# Editing a nanobody against an anti-sigma factor antagonist

The target is an anti-sigma factor antagonist from a Leptospiraceae bacterium.

Target sequence: MSSDFNEEAEILSVVIQSGELLAIRLNEDLKMENAPEFFEGFQQALEDTHSTVVVDFSRIRFVDSSGVGILLKCAHSIRNRGGRFRILGLSRALLSVFKLAGLLKIFEVMENEQAQKEYPALFE

Starting nanobody, numbered sequentially along its chain: QVQLVESGGGLVQPGRSLRLSCAASGYTKPFLRMAWYRQAPGKQRELVASIRLYGRTYYADSVKGRFTISRDNGKNTVYLQMNSLKPEDTAVYYCNVMAGQYWGQGTQVTVSS

Backbone model:
């Protein structure tokens, strides 16, 4: 089943938006065609109180260079205000791509077991 | 907080056209997705058309080529132009935003032969 476009969903879902935590789930692959829409959705969901942002990639199998670029922009904006930007749920293929590109530490990529413990609402 | 008001429904003969409108209030940011669903008596609500913020659209096979969805982001309003209406299009039409979180009260479309 393709994650390229879901006619019933928005590009992302806000799973947790309370306190200092924003947790969002991507609903489609992140590409040049939709990176600006993702960024708008991210900006709409983000509040001044959020110091930890978690992005769930469990529905995503592909990210192009524009997608990586927009994710870096989001991560930099959170870190510039003293926050943390974390990614979880990467497929084996995406994990390999992110590892080769030196992105694992930049995005604080979480293993699934740790993510389940820290953010159980994402796994319901 | 978000309120959706549909308008433009009515009783028309087959082959005629109607234009539905849905105005959103209580939200000043542009919606990432706006959609029209419909529900005929005894059937489940089904997606008719949707439009993303940057213009990407979807149409159900049953309406493709006859219906056109559009939006005015300045007014947070979504439209459905329904041409070549058929009796099978008879339903209550609902506006939806925020992935099913907010729904309008619906507007009746009746296509009578």
């Amino acid at each position: 089943m393709s994650s390229d476009f879901n006619e019933e969903a928005e590009i992302l879902s806000v799973v947790i938006q309370s306190g200092e935590l924003l947790a969002i789930r991507l609903n489609e692959d992140l590409k040049m065609e939709n990176a600006p829409e993702f960024f708008e959705g991210f900006q709409q969901a983000l509040e001044d109180t959020h110091s930890t942002v978690v992005v769930d990639f469990s529905r995503i199998r592909f990210v192009d260079s524009s997608g990586v670029g927009i994710l870096l922009k989001c991560a930099h904006s959170i870190r510039n205000r003293g926050g943390r930007f974390r990614i979880l749920g990467l497929s084996r293929a995406l994990l390999s791509v992110f590892k080769l590109a030196g992105l694992l530490k930049i995005f604080e990529v979480m293993e699934n077991e740790q993510a389940q413990k820290e953010y159980p609402a994402l796994f319901e | 907080q978000v309120q959706l008001v549909e308008s433009g429904g009515g009783l028309v003969q087959p082959g005629r056209s109607l234009r539905l409108s849905c105005a959103a209030s209580g939200y000043t940011k542009p919606f990432l997705r706006m959609a029209w669903y419909r529900q005929a008596p005894g059937k489940q609500r089904e997606l008719v058309a949707s439009i993303r913020l940057y213009g990407r659209t979807y149409y159900a096979d049953s309406v493709k080529g006859r219906f056109t969805i559009s939006r005015d982001n300045g007014k947070n309003t979504v439209y459905l132009q329904m041409n070549s209406l058929k009796p099978e299009d008879t339903a209550v039409y609902y506006c939806n935003v925020m992935a099913g979180q907010y729904w309008g009260q619906g507007t009746q479309v009746t296509v009578s032969s």

Every structure and every statement about binding here comes from computation, and none from experiment.

## Y27L

The first candidate, Y27L in CDR1, was predicted to bind worse than its parent, the starting nanobody. Y27 had hydrogen-bonded to Q44 on a target helix, whereas the leucine variant could not be placed reliably on the target. Leucine has no polar group in its side chain, so losing that bond is a plausible cause. Y27 was kept.

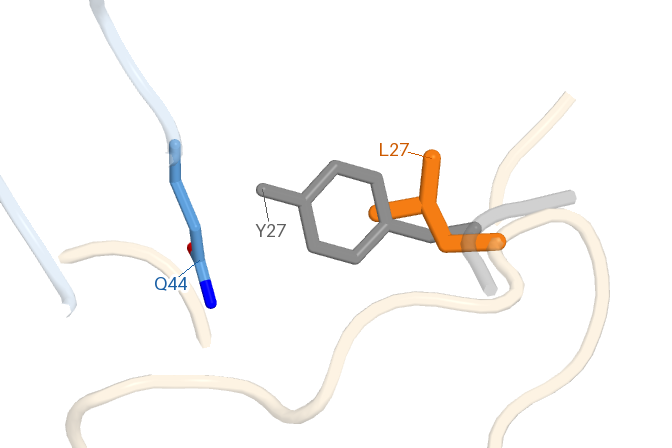
Y27L near target Q44, with the old side chain in gray, the new one in orange and the target in blue. Dashes in these pictures mark polar contacts in a single prediction; the text goes by what most predictions agree on, which may be fewer bonds.

## G100K

With G100K in CDR3, predicted affinity increased. The glycine had made no lasting contact, but the lysine formed a salt bridge with E8 in a target loop. Binder L32 also gained packing against target E40. This loop is rich in glutamates, and a long, positively charged side chain probably suited it well. The candidate became the parent.

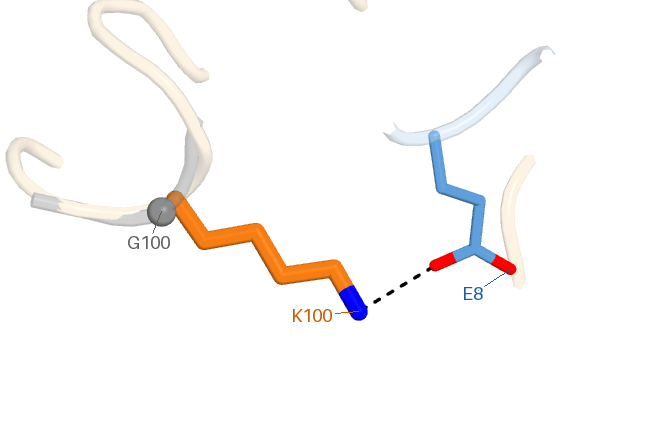
G100K and target residue E8.

## L53Y and A99V

Pairing L53Y in CDR2 with A99V in CDR3 was disfavored by the calculation. The tyrosine rested against target E40, as the leucine had. A99 had only grazed target E10, while the bulkier valine lay against E8, A9 and E10. Meanwhile, binder L32 lost its packing on E10. Wider contact at position 99 did not make a better design, though the pair could not show which edit was responsible.

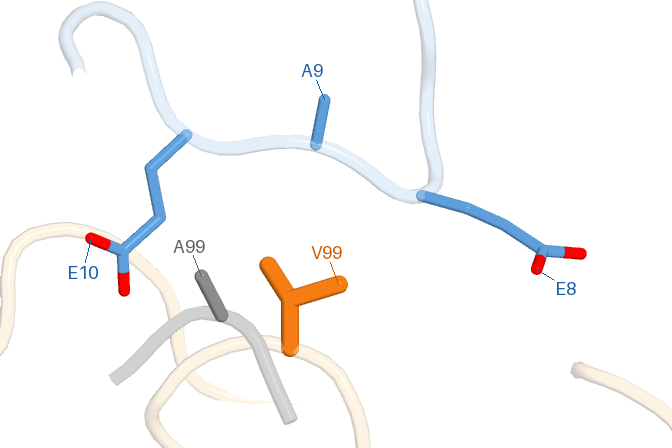
A99V beside target E8, A9 and E10.

## L53Y

On its own, L53Y was predicted to bind worse than the parent. Either side chain packed against E40 on the target helix. Around target E10, binder A99 gained a backbone hydrogen bond and L32 lost its packing. The larger ring may have shifted how the nanobody sat, but this exchange of contacts does not clearly explain the decline.

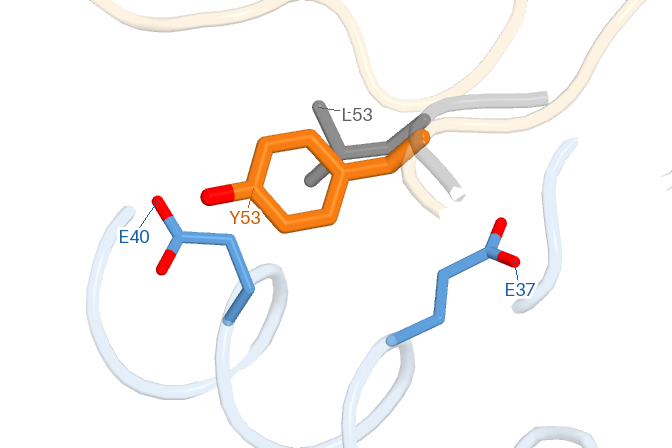
L53Y with target E37 and E40.

## P30V, Y54P and A99V

Predicted affinity decreased sharply when P30V in CDR1, Y54P in CDR2 and A99V were combined. In the parent, the backbone of P30 hydrogen-bonded to target Q44, Y54 lay against target P36 and E37, and A99 skimmed E10. The candidate yielded no trustworthy complex. With all three CDRs altered at once, the loss could not be assigned to any one.

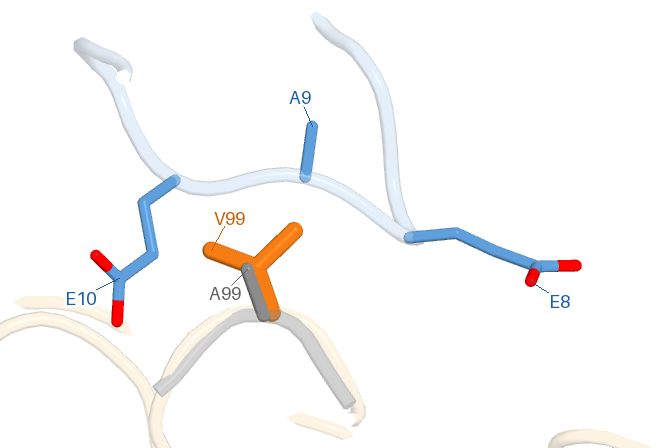
A99V near target E8, A9 and E10, with the variant overlaid on the parent's pose.

## Y54P

The single edit Y54P was strongly disfavored by the calculation. The tyrosine had covered P36 and E37 on the target helix, and without it no dependable binding pose emerged. Proline offers much less surface than an aromatic ring and also restricts the backbone. Either change could have been costly in this parent, where Y54P alone was enough for a large loss.

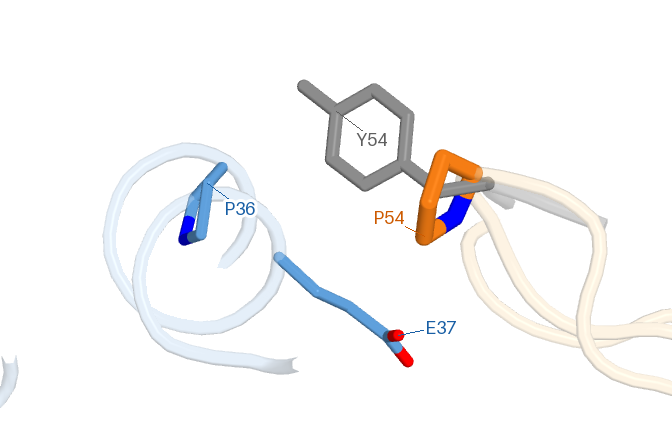
Y54P near target P36 and E37, superimposed on the parent's pose.

## T28N

T28N in CDR1 left predicted affinity about the same. Neither threonine nor asparagine made a persistent contact with the target, so exchanging one small polar side chain for another probably had little to act on. The parent was retained.

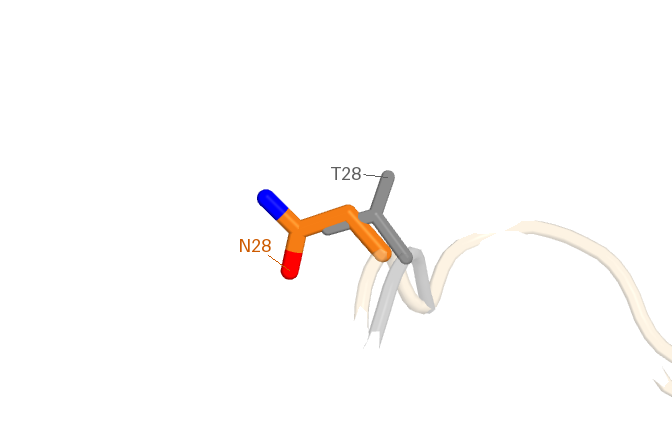
T28N, with no target residue close enough to be drawn.

## L53Y, Y54P and A99V

The candidate carrying L53Y, Y54P and A99V was predicted to bind far worse. The parent's residues had met the target at E40, at P36 and E37, and lightly at E10, respectively, but the variant's position was too uncertain to read new contacts. The result resembled Y54P alone, and the accompanying edits offered no rescue.

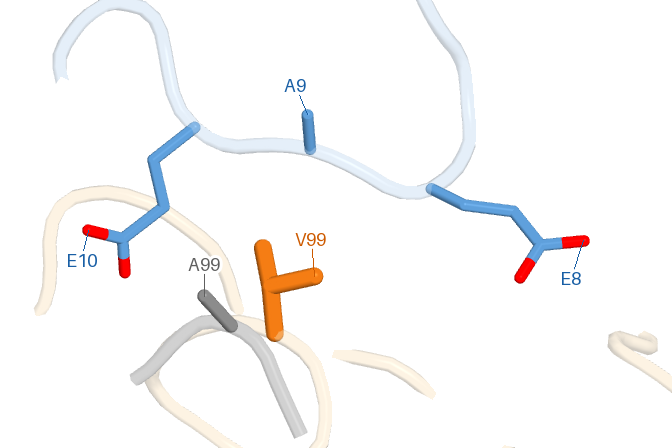
A99V and target E8, A9 and E10, with the variant placed in the parent's pose.

## P30V and A99V

Together, P30V and A99V brought a large decrease in predicted affinity. P30 had supplied a backbone hydrogen bond to target Q44 and A99 a slight touch on E10, and no reliable pose remained after the edits. Because Y54 was intact here, the earlier combination of these edits with Y54P may have had more than one problem.

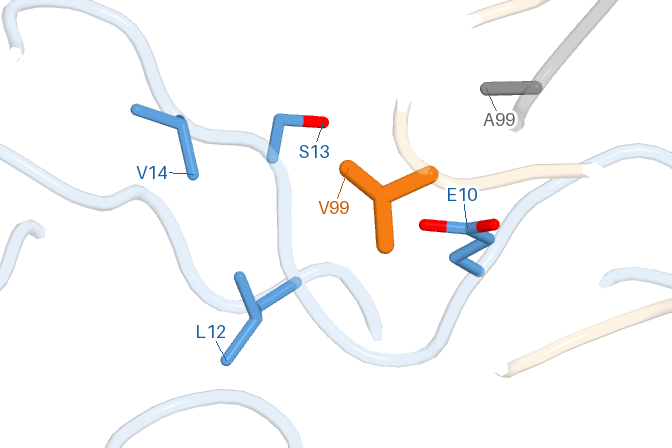
A99V with target E10, L12, S13 and V14, overlaid on the parent's pose.

## P30V

The calculation rated P30V alone about level with the parent. Valine preserved the backbone hydrogen bond to target Q44 and added packing against E40. At target E10, binder A99 gained a backbone hydrogen bond while L32 lost contact, so gains and losses may have cancelled. The edit was not adopted.

This result implicated A99V in the preceding loss, at least alongside V30. Valine branches close to the backbone and may be harder than alanine to fit against the target loop.

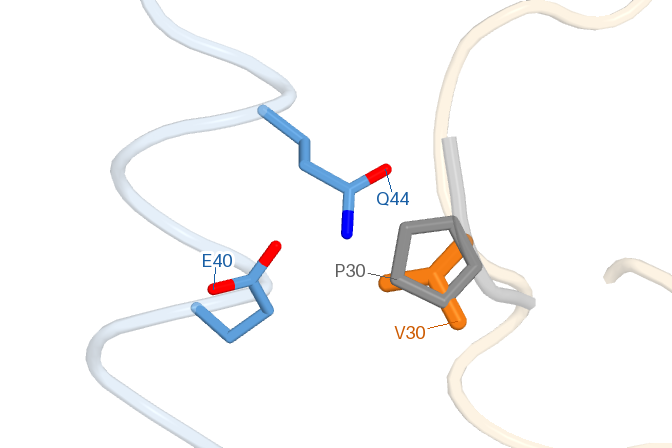
P30V beside target E40 and Q44.

## T28N, L53Y and Y54P

Combining T28N, L53Y and Y54P gave a candidate predicted to bind much worse. T28 had been free of steady contacts, while L53 and Y54 had rested on the target helix at E40, P36 and E37. No credible complex was obtained, consistent with the effect of Y54P alone on this parent.

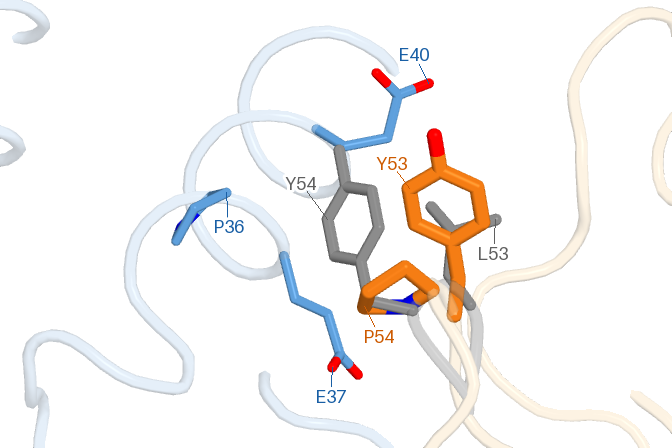
L53Y and Y54P near target P36, E37 and E40, superimposed on the parent's pose.

## Y54P and A99V

The calculation heavily disfavored Y54P with A99V. The pair removed the ring that had covered target P36 and E37 and enlarged the side chain next to E10, and the nanobody's placement became uncertain. Since Y54P had already done this by itself, little could be learned about the valine.

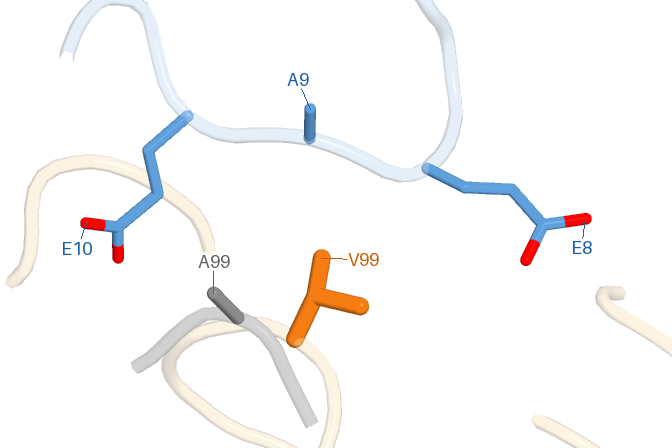
A99V near target E8, A9 and E10, shown in the parent's pose.

## Y54H and A99V

For Y54H with A99V, predicted affinity decreased steeply. Histidine retains an aromatic ring, though a smaller, more polar one than the tyrosine that had lain on target P36 and E37. No dependable pose showed whether it could do the same job. A99V, next to target E10, was already suspect, so histidine could not be judged separately.

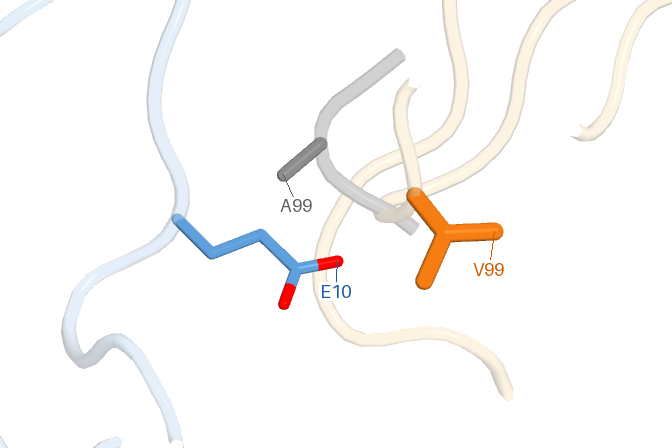
A99V and target E10, with the variant laid over the parent's pose.

## P30V and M98K

The pair of P30V and the CDR3 edit M98K was favored by the calculation. V30 again packed on target E40 and kept the backbone bond to Q44. K98, like the methionine before it, only brushed target E10. Binder framework residue Y37 gained packing on E8, and at E10 the A99 backbone bond appeared while L32 lost contact.

Since P30V alone had been neutral, M98K appeared to make the difference, at least in its company. The lysine formed no salt bridge, so any benefit may have come from general attraction to the acidic loop or a small adjustment of CDR3. Both edits entered the parent.

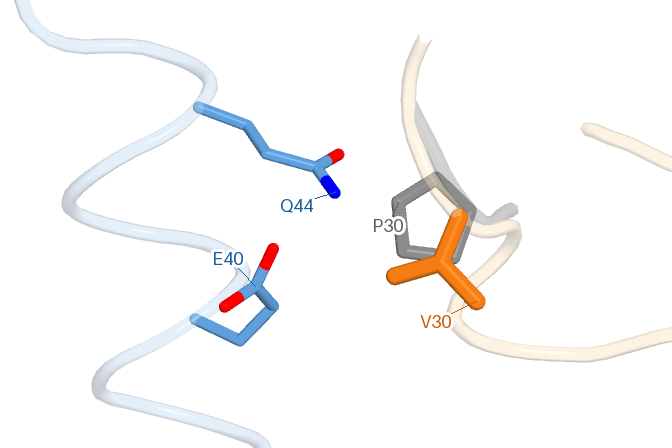
P30V with target E40 and Q44.

## L53Y, A99V and Q101K

Against the updated parent, L53Y and A99V with Q101K in CDR3 were predicted to bind far worse. Y53 maintained the packing on target E40, and K101, like the glutamine, found no steady partner. V99 spread across target E8, A9 and E10 but lacked alanine's backbone hydrogen bond to E10.

Binder Y37 lost its hydrogen bond and packing with E8, and K100 lost its packing there too, although R52 gained contact with target F5. The valine may have crowded its neighbors away from the loop, but it was not isolated. Adding positive charge did not rescue this combination.

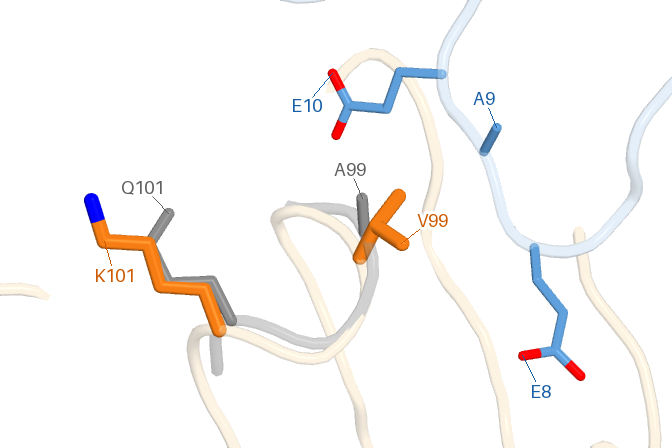
A99V and Q101K with target E8, A9 and E10.

## Y54K

Y54K caused a large decrease in predicted affinity. Where the tyrosine had packed against target P36 and E37, the lysine made no lasting contact, despite the nearby negative charge. A flexible, charged chain was probably a poor substitute for a ring lying against the target's proline.

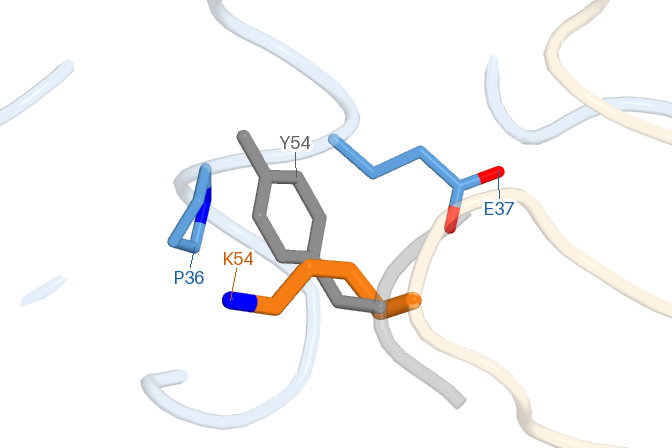
Y54K beside target P36 and E37.

## Y54P and A99V on the updated parent

Applied to the parent carrying V30 and K98, Y54P with A99V was strongly disfavored by the calculation. Y54 had packed on target P36 and E37, and A99 had both packed on and hydrogen-bonded to E10. The variant could not be positioned with confidence, so the change of parent had not made this pair tolerable.

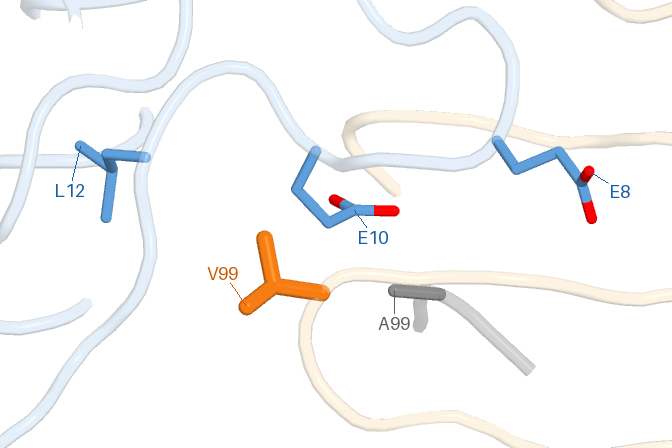
A99V near target E8, E10 and L12, overlaid on the parent's pose.

## T28N, L53Y and Y54P on the updated parent

With V30 and K98 in place, T28N, L53Y and Y54P were predicted to bind better. N28 stayed clear of steady contact, Y53 packed on target E40, and P54 kept the contact with P36 but not E37. Binder S50 gained a hydrogen bond to target E7. Binder R52 gave up its salt bridge with target E28, gaining one with E7 and a hydrogen bond to that residue's backbone.

The same edits had been strongly disfavored before P30V and M98K, so their effect depended on the surrounding sequence. Proline may have reshaped CDR2 in a way this parent could accommodate, but no single edit can take the credit. All three were carried forward.

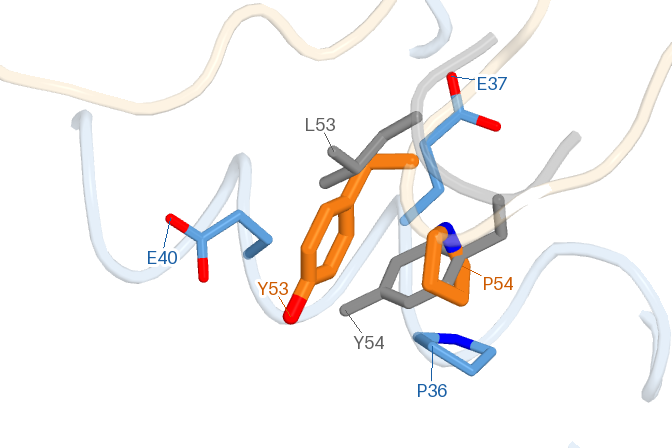
L53Y and Y54P with target P36, E37 and E40.

## V30S, R52Y and R56K

Predicted affinity decreased greatly with V30S in CDR1 and R52Y and R56K in CDR2. In the parent, V30 packed on target E40 and bonded to Q44 through its backbone. R52 formed salt bridges with target E7 and E37 and hydrogen bonds to the backbone of E7 and A9, while R56 paired with target E28 and E37.

The candidate had no reliable pose. Tyrosine removes a positive charge, lysine offers fewer hydrogen-bond donors than arginine, and serine has less packing surface than valine. Any of these could have contributed, and none was adopted.

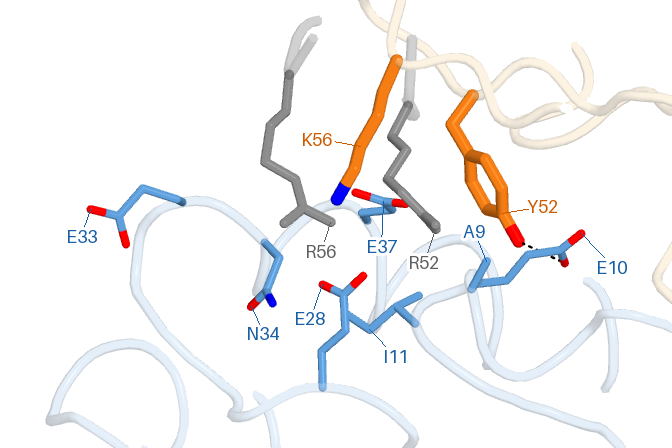
R52Y and R56K among target residues including E10, E28, E33 and E37.

## The resulting design

The best design carried T28N, P30V, L53Y, Y54P, M98K and G100K. It was predicted to bind far better than the starting nanobody, with a confidently modelled interface.

Final sequence: QVQLVESGGGLVQPGRSLRLSCAASGYNKVFLRMAWYRQAPGKQRELVASIRYPGRTYYADSVKGRFTISRDNGKNTVYLQMNSLKPEDTAVYYCNVKAKQYWGQGTQVTVSS

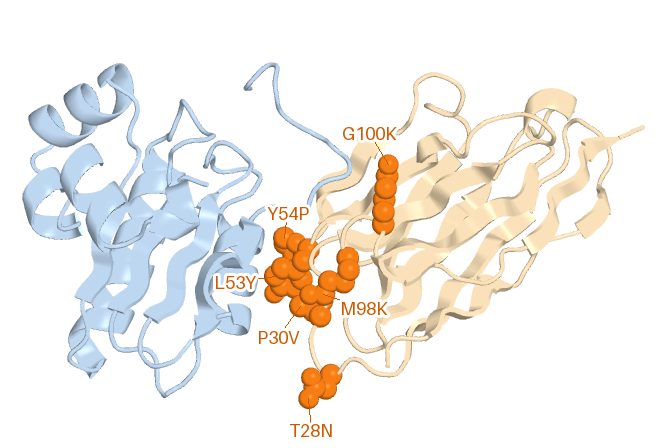
The whole final complex, with the target in pale blue, the binder in pale orange and the side chains that differ from the start as orange spheres.

## What this target wants from a binder

The predictions favor positive side chains that can reach the target's glutamates: K100 at E8, R52 at E7 and E37, and R56 at E28 and E37. Only K100 was supported by a single edit, and K98 seemed to help without a salt bridge. Binder R33, Y37, L47, S50 and Y58 completed the modelled contacts around target E7 and E8.

Along the target helix, the predictions favor Y27 over leucine, probably for its hydrogen bond to Q44, which binder K29 and the V30 backbone also engaged. Nonpolar or aromatic side chains at binder positions 30, 32 and 53 covered target E40. Target P36 was met by a ring at position 54, either tyrosine or, with the right accompanying edits, proline.

The calculations argue against lysine at 54 and against replacing V30, R52 and R56 together. They also favor keeping a small alanine at 99, since every candidate with valine there was disfavored, although that edit was never tried alone. L53Y and Y54P were each disfavored singly on an earlier parent, so the predictions support them only as part of the final combination.